# Fitting a minibinder to a polyketide cyclase

A phenylalanine sits beside a histidine on a helix of this target, a polyketide cyclase from Actinomycetes, offering an oily surface to an 83-residue minibinder. All structures and outcomes here were computed, not measured in an experiment.

Target sequence: MWTFEHSVETPAEPAAIWRLYTDVSRWPTWNNAVEQVRLNGPFTAGATGELTPTGQEPLPLRIADATENTGYVSETEIADTVTLRLVNTLTALPNGRTRITHRAELVGPAADHFGHSFGPALTAGIPRSVETLAALAERED

Starting binder: SEEFDRFLEKVDEAVREIRRRGRMSEEDERALRDELRRLVREMREARSPEEKERLRFAIIDALFRVVMNRPGFKEVINILFRR

Structure prediction before any mutation:
Amino acid sequence: MWTFEHSVETPAEPAAIWRLYTDVSRWPTWNNAVEQVRLNGPFTAGATGELTPTGQEPLPLRIADATENTGYVSETEIADTVTLRLVNTLTALPNGRTRITHRAELVGPAADHFGHSFGPALTAGIPRSVETLAALAERED
Amino acid sequence: SEEFDRFLEKVDEAVREIRRRGRMSEEDERALRDELRRLVREMREARSPEEKERLRFAIIDALFRVVMNRPGFKEVINILFRR
Repeated sequence: MWTFEHSVETPAEPAAIWRLYTDVSRWPTWNNAVEQVRLNGPFTAGATGELTPTGQEPLPLRIADATENTGYVSETEIADTVTLRLVNTLTALPNGRTRITHRAELVGPAADHFGHSFGPALTAGIPRSVETLAALAERED
Repeated sequence: SEEFDRFLEKVDEAVREIRRRGRMSEEDERALRDELRRLVREMREARSPEEKERLRFAIIDALFRVVMNRPGFKEVINILFRR
């Protein structure tokens, strides 16, 4: 299974970051790999919708898990045989700081080959996007 | 081999899908075809299973680079990884 993760620490509280996760219309402001997100309901476990990667057609999106102020898991169907799982977590730290961890996992029958071929390119933007997310949360906290 | 021939059929199908969607100029299409022709020749001439596998990977990579940030990449992935 191809995986990648990146963490940053921020003075922003988990709730500030959580508000940015749940407002899916704002995902493109901190994630330049995403052009648009729509959900068919509230940001909760089981919610479905579409994620449009920059320059691509819309892909099926599902929120597999969501725990307020703690994190979420999303699944984006890249193809019939490859799903991108994002495991994004918030850990409250001493002195009021928060650790944001974004983890990408590729799953499915073709995931090993796809990950070998494109895992690095697909995940290269995650460090910058987590940093941008943290900065945005700090401004709006 | 039968697996090699099946793989080449998938490559041909993927190229046709990219062309059908009208996303490449004739110049870019020719460049892709030339690159694929070179890689397929090298794969056919390779003597070890390890080198054949590396070249299979390179061929898939060349196709992904064309579609990665363009509409239609899901269809190309589905073609290449169909059993």

That phenylalanine is target F114. The binder's third and fourth helices met it and its neighbours, while the loop between them lay against target Q56 and E57. Each trial mutated the best design so far, called the template, and was compared with it.

## Trial 1: R21→M, I77→L, N78→D

These mutations seemed to diminish predicted affinity. Binder R21 had formed a salt bridge with target E57, I77 had rested on target A79 and F114, and N78 had hydrogen-bonded to target D80. An aspartate might repel D80, but the variant could not be placed reliably enough to tell.

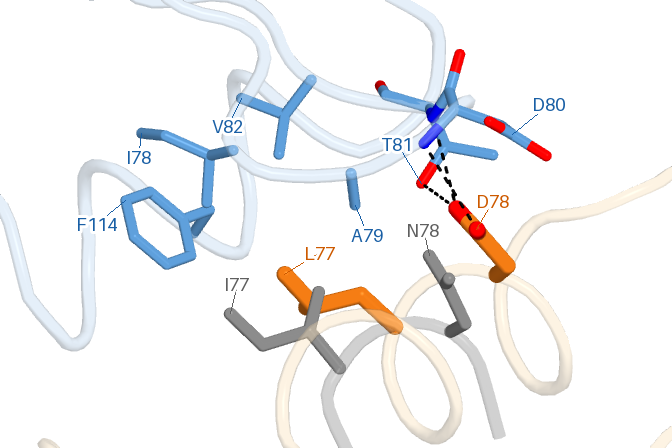
N78→D and I77→L near target A79, D80 and F114, with old side chains gray, new ones orange and target residues blue. In every panel, a dashed line is a polar contact in that particular model; some don't hold up in repeat predictions, and the text doesn't count them.

## Trial 2: R21→A, K74→R, N78→R

Once these were in the sequence, predicted affinity was lower. All three replaced residues had made polar contacts: R21 with target E57, K74 with target E77, and N78 with target D80. The new binding position was uncertain, and the starting design remained the template.

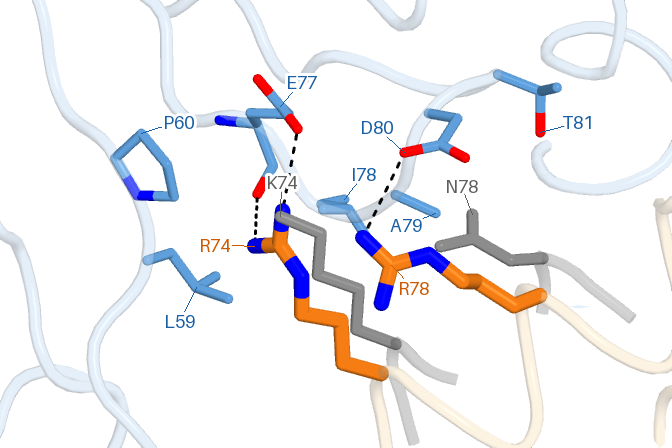
K74→R and N78→R beside target E77, A79 and D80.

## Trial 3: F64→L, F81→Y

The expected effect on affinity was strongly beneficial. On binder helix 3, the smaller L64 still covered target F114 and F118. On helix 4, Y81 kept the packing against target A110 and H113 and added hydrogen bonds to H113, S117 and the F114 backbone. Two binder backbone bonds to target Q56 disappeared. Tyrosine's hydroxyl plausibly suited this partly polar patch, though neither mutation was tried alone. Both were carried forward.

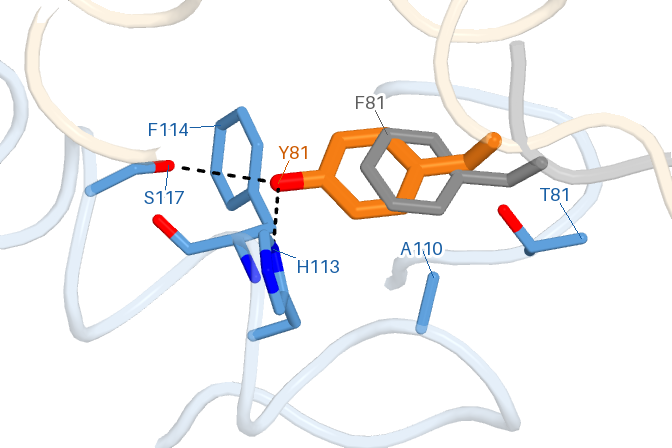
F81→Y among target A110, H113, F114 and S117.

## Trial 4: N69→F, R70→K, F73→L

This set appeared to enhance modelled affinity. In the binder loop, N69 had only grazed the target, whereas F69 reached target A121 and L122, a nonpolar surface suited to a ring. K70 and L73 made little contact, so F73's packing was given up. Elsewhere, binder D61 gained hydrogen bonds to target H113 and S117. All three mutations entered the template.

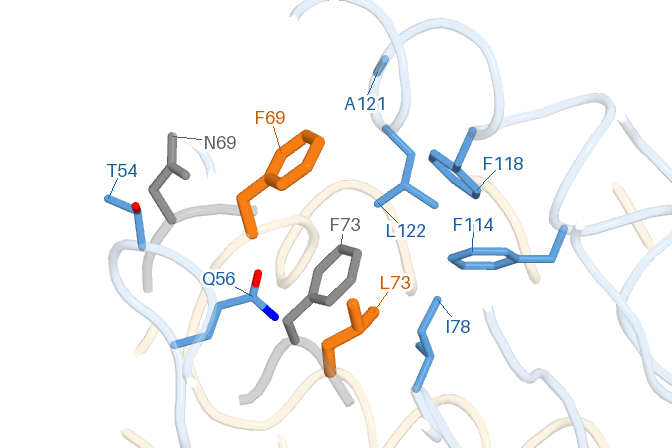
N69→F and F73→L with target Q56, F118, A121 and L122.

## Trial 5: F69→L, K74→V, N78→S

With these in place, computed affinity was much lower. The binder shifted, and L69 found no lasting contact. V74, lacking a charge, lost the salt bridge to target E77 and lay against target Q56 and L59. The shorter S78 no longer bonded to target D80.

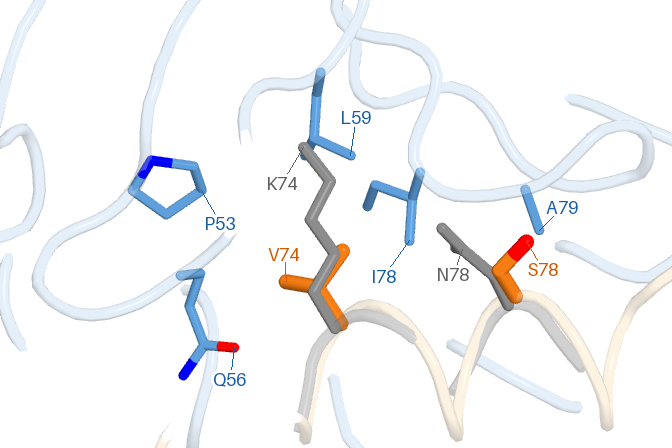
K74→V and N78→S near target Q56, L59 and A79, with the old binder laid onto the new pose.

## Trial 6: N78→P, Y81→R

The predicted effect on affinity was severely detrimental. Binder N78 had bonded to the backbone of target D80, and Y81 in this template rested on target T81 and A110. No dependable model of the complex emerged, but proline may have disrupted helix 4, and arginine is a poor mimic of an uncharged ring.

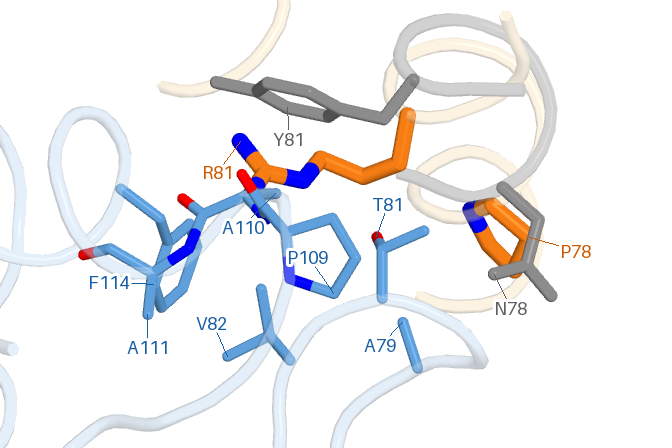
Y81→R and N78→P near target T81 and A110, with the variant laid onto the template's pose.

## Trial 7: R65→I, Y81→D

This pair seemed to diminish predicted affinity sharply. Binder R65 had merely brushed target F118, so the likelier cost was trading Y81's broad ring for a small acid beside target T81 and A110. That remains a guess, since the variant's placement was unresolved.

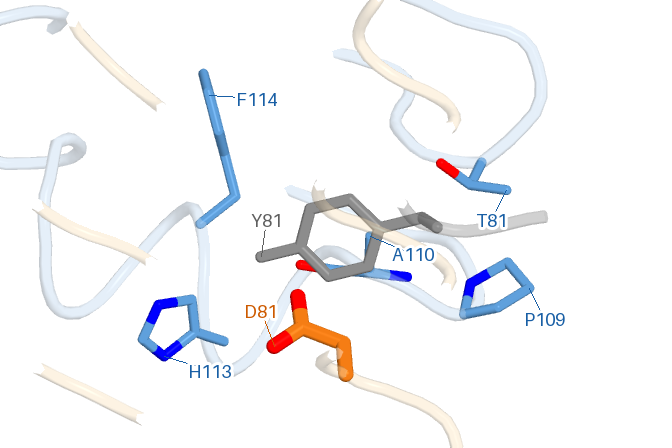
Y81→D near target T81, A110 and H113, with the variant superimposed on the template's pose.

## Trial 8: N78→K, Y81→F

Once both were present, expected affinity was far lower. Binder F81 preserved the packing on target T81 and A110, but K78 let go of target D80, and binder D61 lost its bond to target H113. Those missing polar contacts may explain the drop.

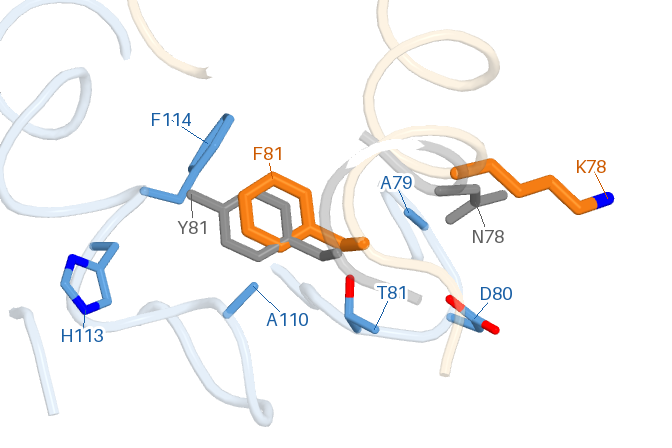
Y81→F and N78→K beside target D80, T81 and A110.

## Trial 9: D61→N, R65→Q, K70→L

The modelled effect on affinity was very detrimental. Binder D61 had bonded to both target H113 and S117, while neutral N61 reached only the S117 backbone. Q65 gained packing on target F118 and the L70 backbone bonded to target Q56, but binder F69 came away from target A121 and L122.

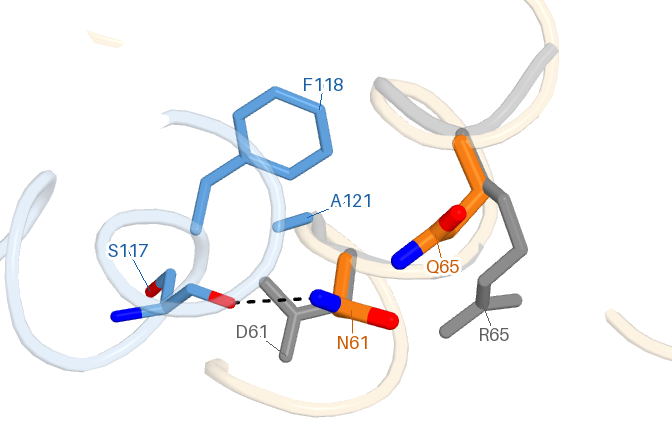
D61→N and R65→Q near target S117 and F118, with the old binder laid onto the new pose.

## Trial 10: E2→R, R65→S

These mutations seemed to leave predicted affinity intact. Binder position 2 had no stable contact with either charge, and S65 skimmed target F118 just as arginine had. With no clear gain, neither mutation was kept.

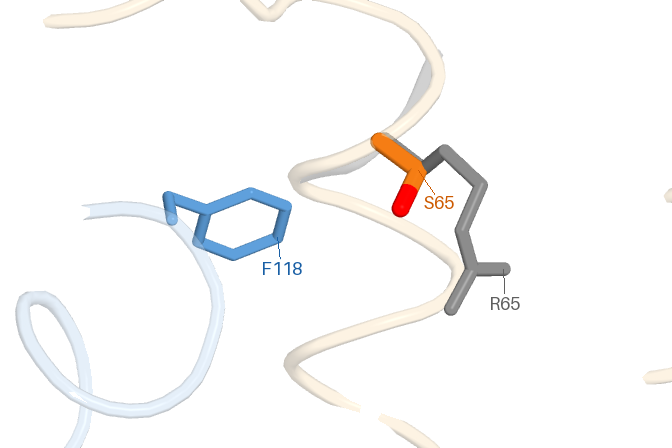
R65→S beside target F118.

## Trial 11: L64→F, K74→R

With this pair in the sequence, computed affinity was lower. Binder F64 touched target F114 and F118, as leucine had. R74 kept the salt bridge to target E77 and added one to target D80. The contacts looked richer and do not explain the decline.

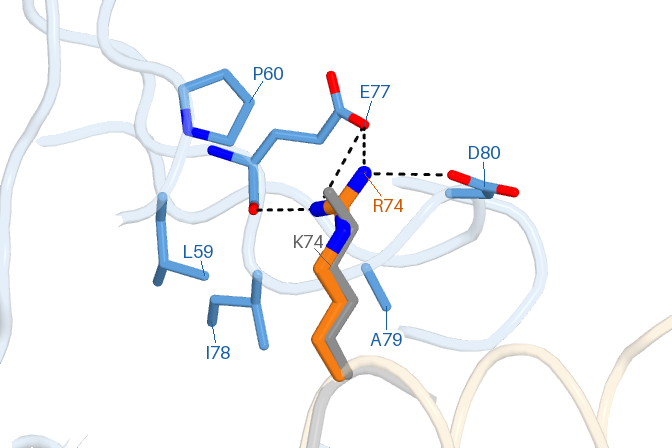
K74→R with target E77, I78, A79 and D80.

## Trial 12: R21→K, L64→Y, P71→R

The expected effect on affinity was strongly detrimental. Each position kept its target partners: E57 for K21, F114 and F118 for Y64, and Q56 and E57 for R71. Contacts therefore offer no explanation, although a bulkier, more polar group at 64 or the loss of proline's stiffness could have been costly.

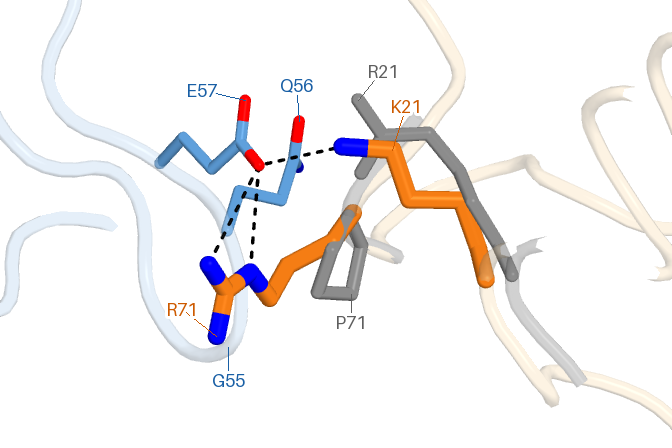
P71→R and R21→K near target G55, Q56 and E57.

## Trial 13: D61→E, K70→H

These two appeared to diminish modelled affinity greatly. Binder E61 kept the negative charge but lost the bonds to target H113 and S117, suggesting that side-chain length matters here. As in trial 9, the binder backbone at 67 and 70 bonded to target Q56 while F69 left target A121 and L122.

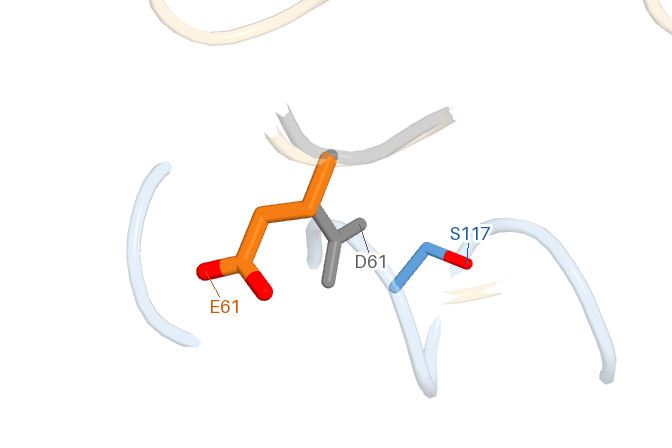
D61→E beside target S117, with the old binder superimposed on the new pose.

## Trial 14: F57→K, I77→M

Once these were introduced, predicted affinity was higher. Binder K57 leaned on target H113, as phenylalanine had. M77 retained isoleucine's contacts with target A79 and F114 and also reached target I78 and V82, while binder Y81 regained target H113. Long, flexible methionine probably filled this nonpolar space better, though its contribution was not isolated. Both mutations joined the template.

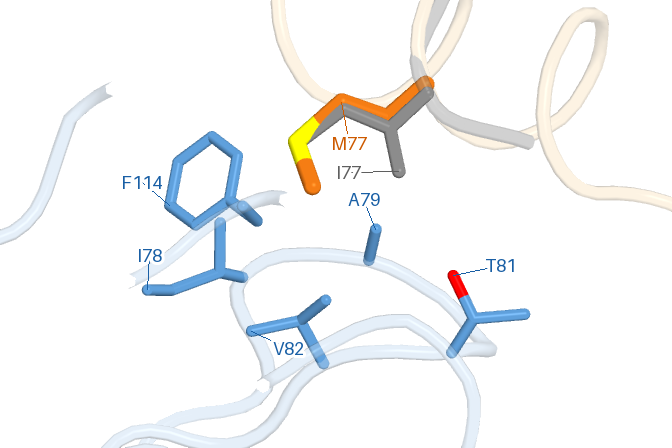
I77→M among target I78, A79, V82 and F114.

## Trial 15: K70→M, Y81→F

The computed effect on affinity was heavily detrimental. Binder F81 kept its packing but, without the hydroxyl, lost the hydrogen bond to target H113. The binder backbone at 67, 68 and 70 bonded to target Q56, and F69 lost target L122. Either the missing hydroxyl or the altered loop could have been responsible.

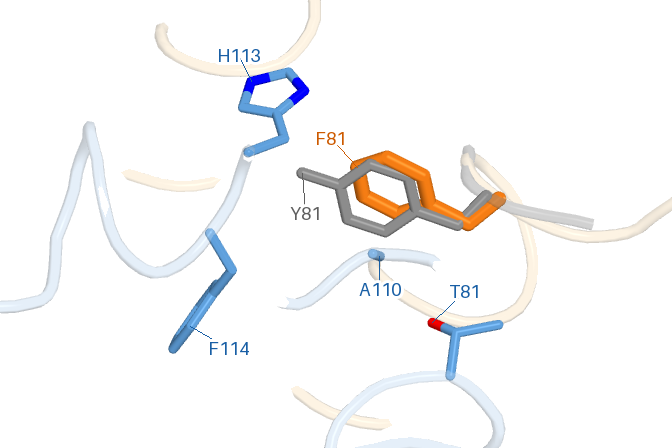
Y81→F with target T81, A110, H113 and F114.

## Trial 16: F4→L, M68→L

This pair seemed to leave expected affinity about where it was. Binder position 4 had no lasting target contact before or after. L68 kept target F118 and dropped target F114, apparently at little cost. The template stayed as it was.

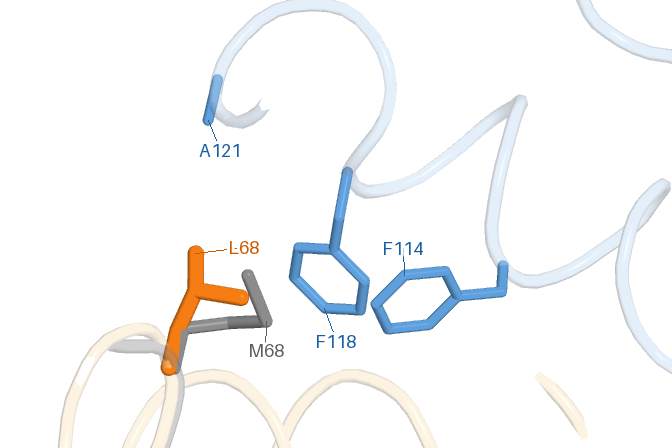
M68→L near target F114, F118 and A121.

## Trial 17: P71→N, N78→R

With both in place, predicted affinity was much lower. Binder N71 gained a bond to the backbone of target E57, but R78 lost asparagine's bond to target D80 and hardly touched it. Binder K74 and M77 also lost target I78, suggesting a looser fit along helix 4.

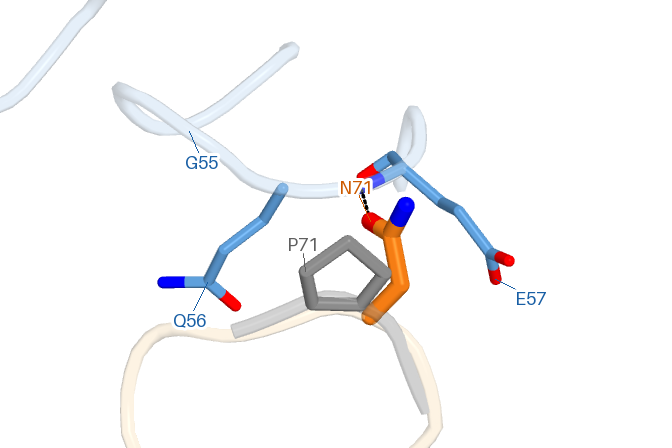
P71→N beside target G55, Q56 and E57.

## The final design

The best design came from trial 14 and was predicted to bind far better than the start. It carried F57→K, F64→L, N69→F, R70→K, F73→L, I77→M and F81→Y.

Final binder: SEEFDRFLEKVDEAVREIRRRGRMSEEDERALRDELRRLVREMREARSPEEKERLRKAIIDALLRVVMFKPGLKEVMNILYRR

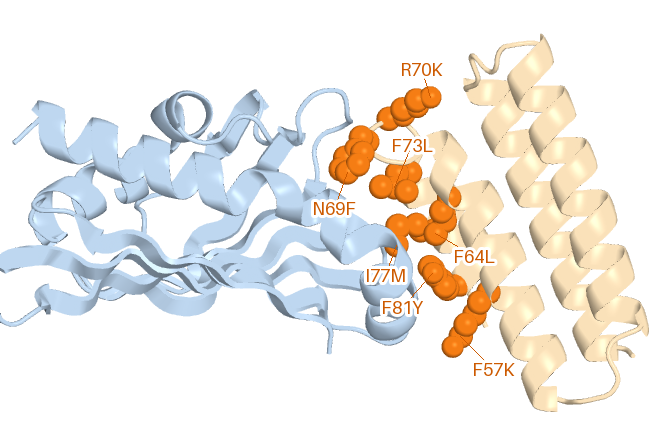
The final complex, with the target pale blue, the binder pale orange and side chains that differ from the start as orange spheres.

## What this target wants from a binder

Mutations always came in groups, so preferences at single positions are inferences. The predictions favor a nonpolar centre: binder L64 and M68 on target F114 and F118, a flexible M77 reaching target I78 and V82, and an aromatic F69 on target A121 and L122. Leucine was tolerated at binder position 68, and designs with leucine at 64 outperformed those with a ring.

Around that centre, they favor closely fitted polar groups: a short acid at binder 61 for target H113 and S117, asparagine at 78 for the backbone of target D80, and tyrosine at 81 to pack against and bond to target H113. Binder R21 and K74 supplied positive partners for target E57 and E77, while binder positions 2, 4 and 65 tolerated substitution.

The predictions argue against replacing binder D61, P71, K74, N78 or Y81, even with similar residues. They also disfavor trading F69's packing for backbone bonds to target Q56, an exchange that repeatedly accompanied large losses in predicted affinity.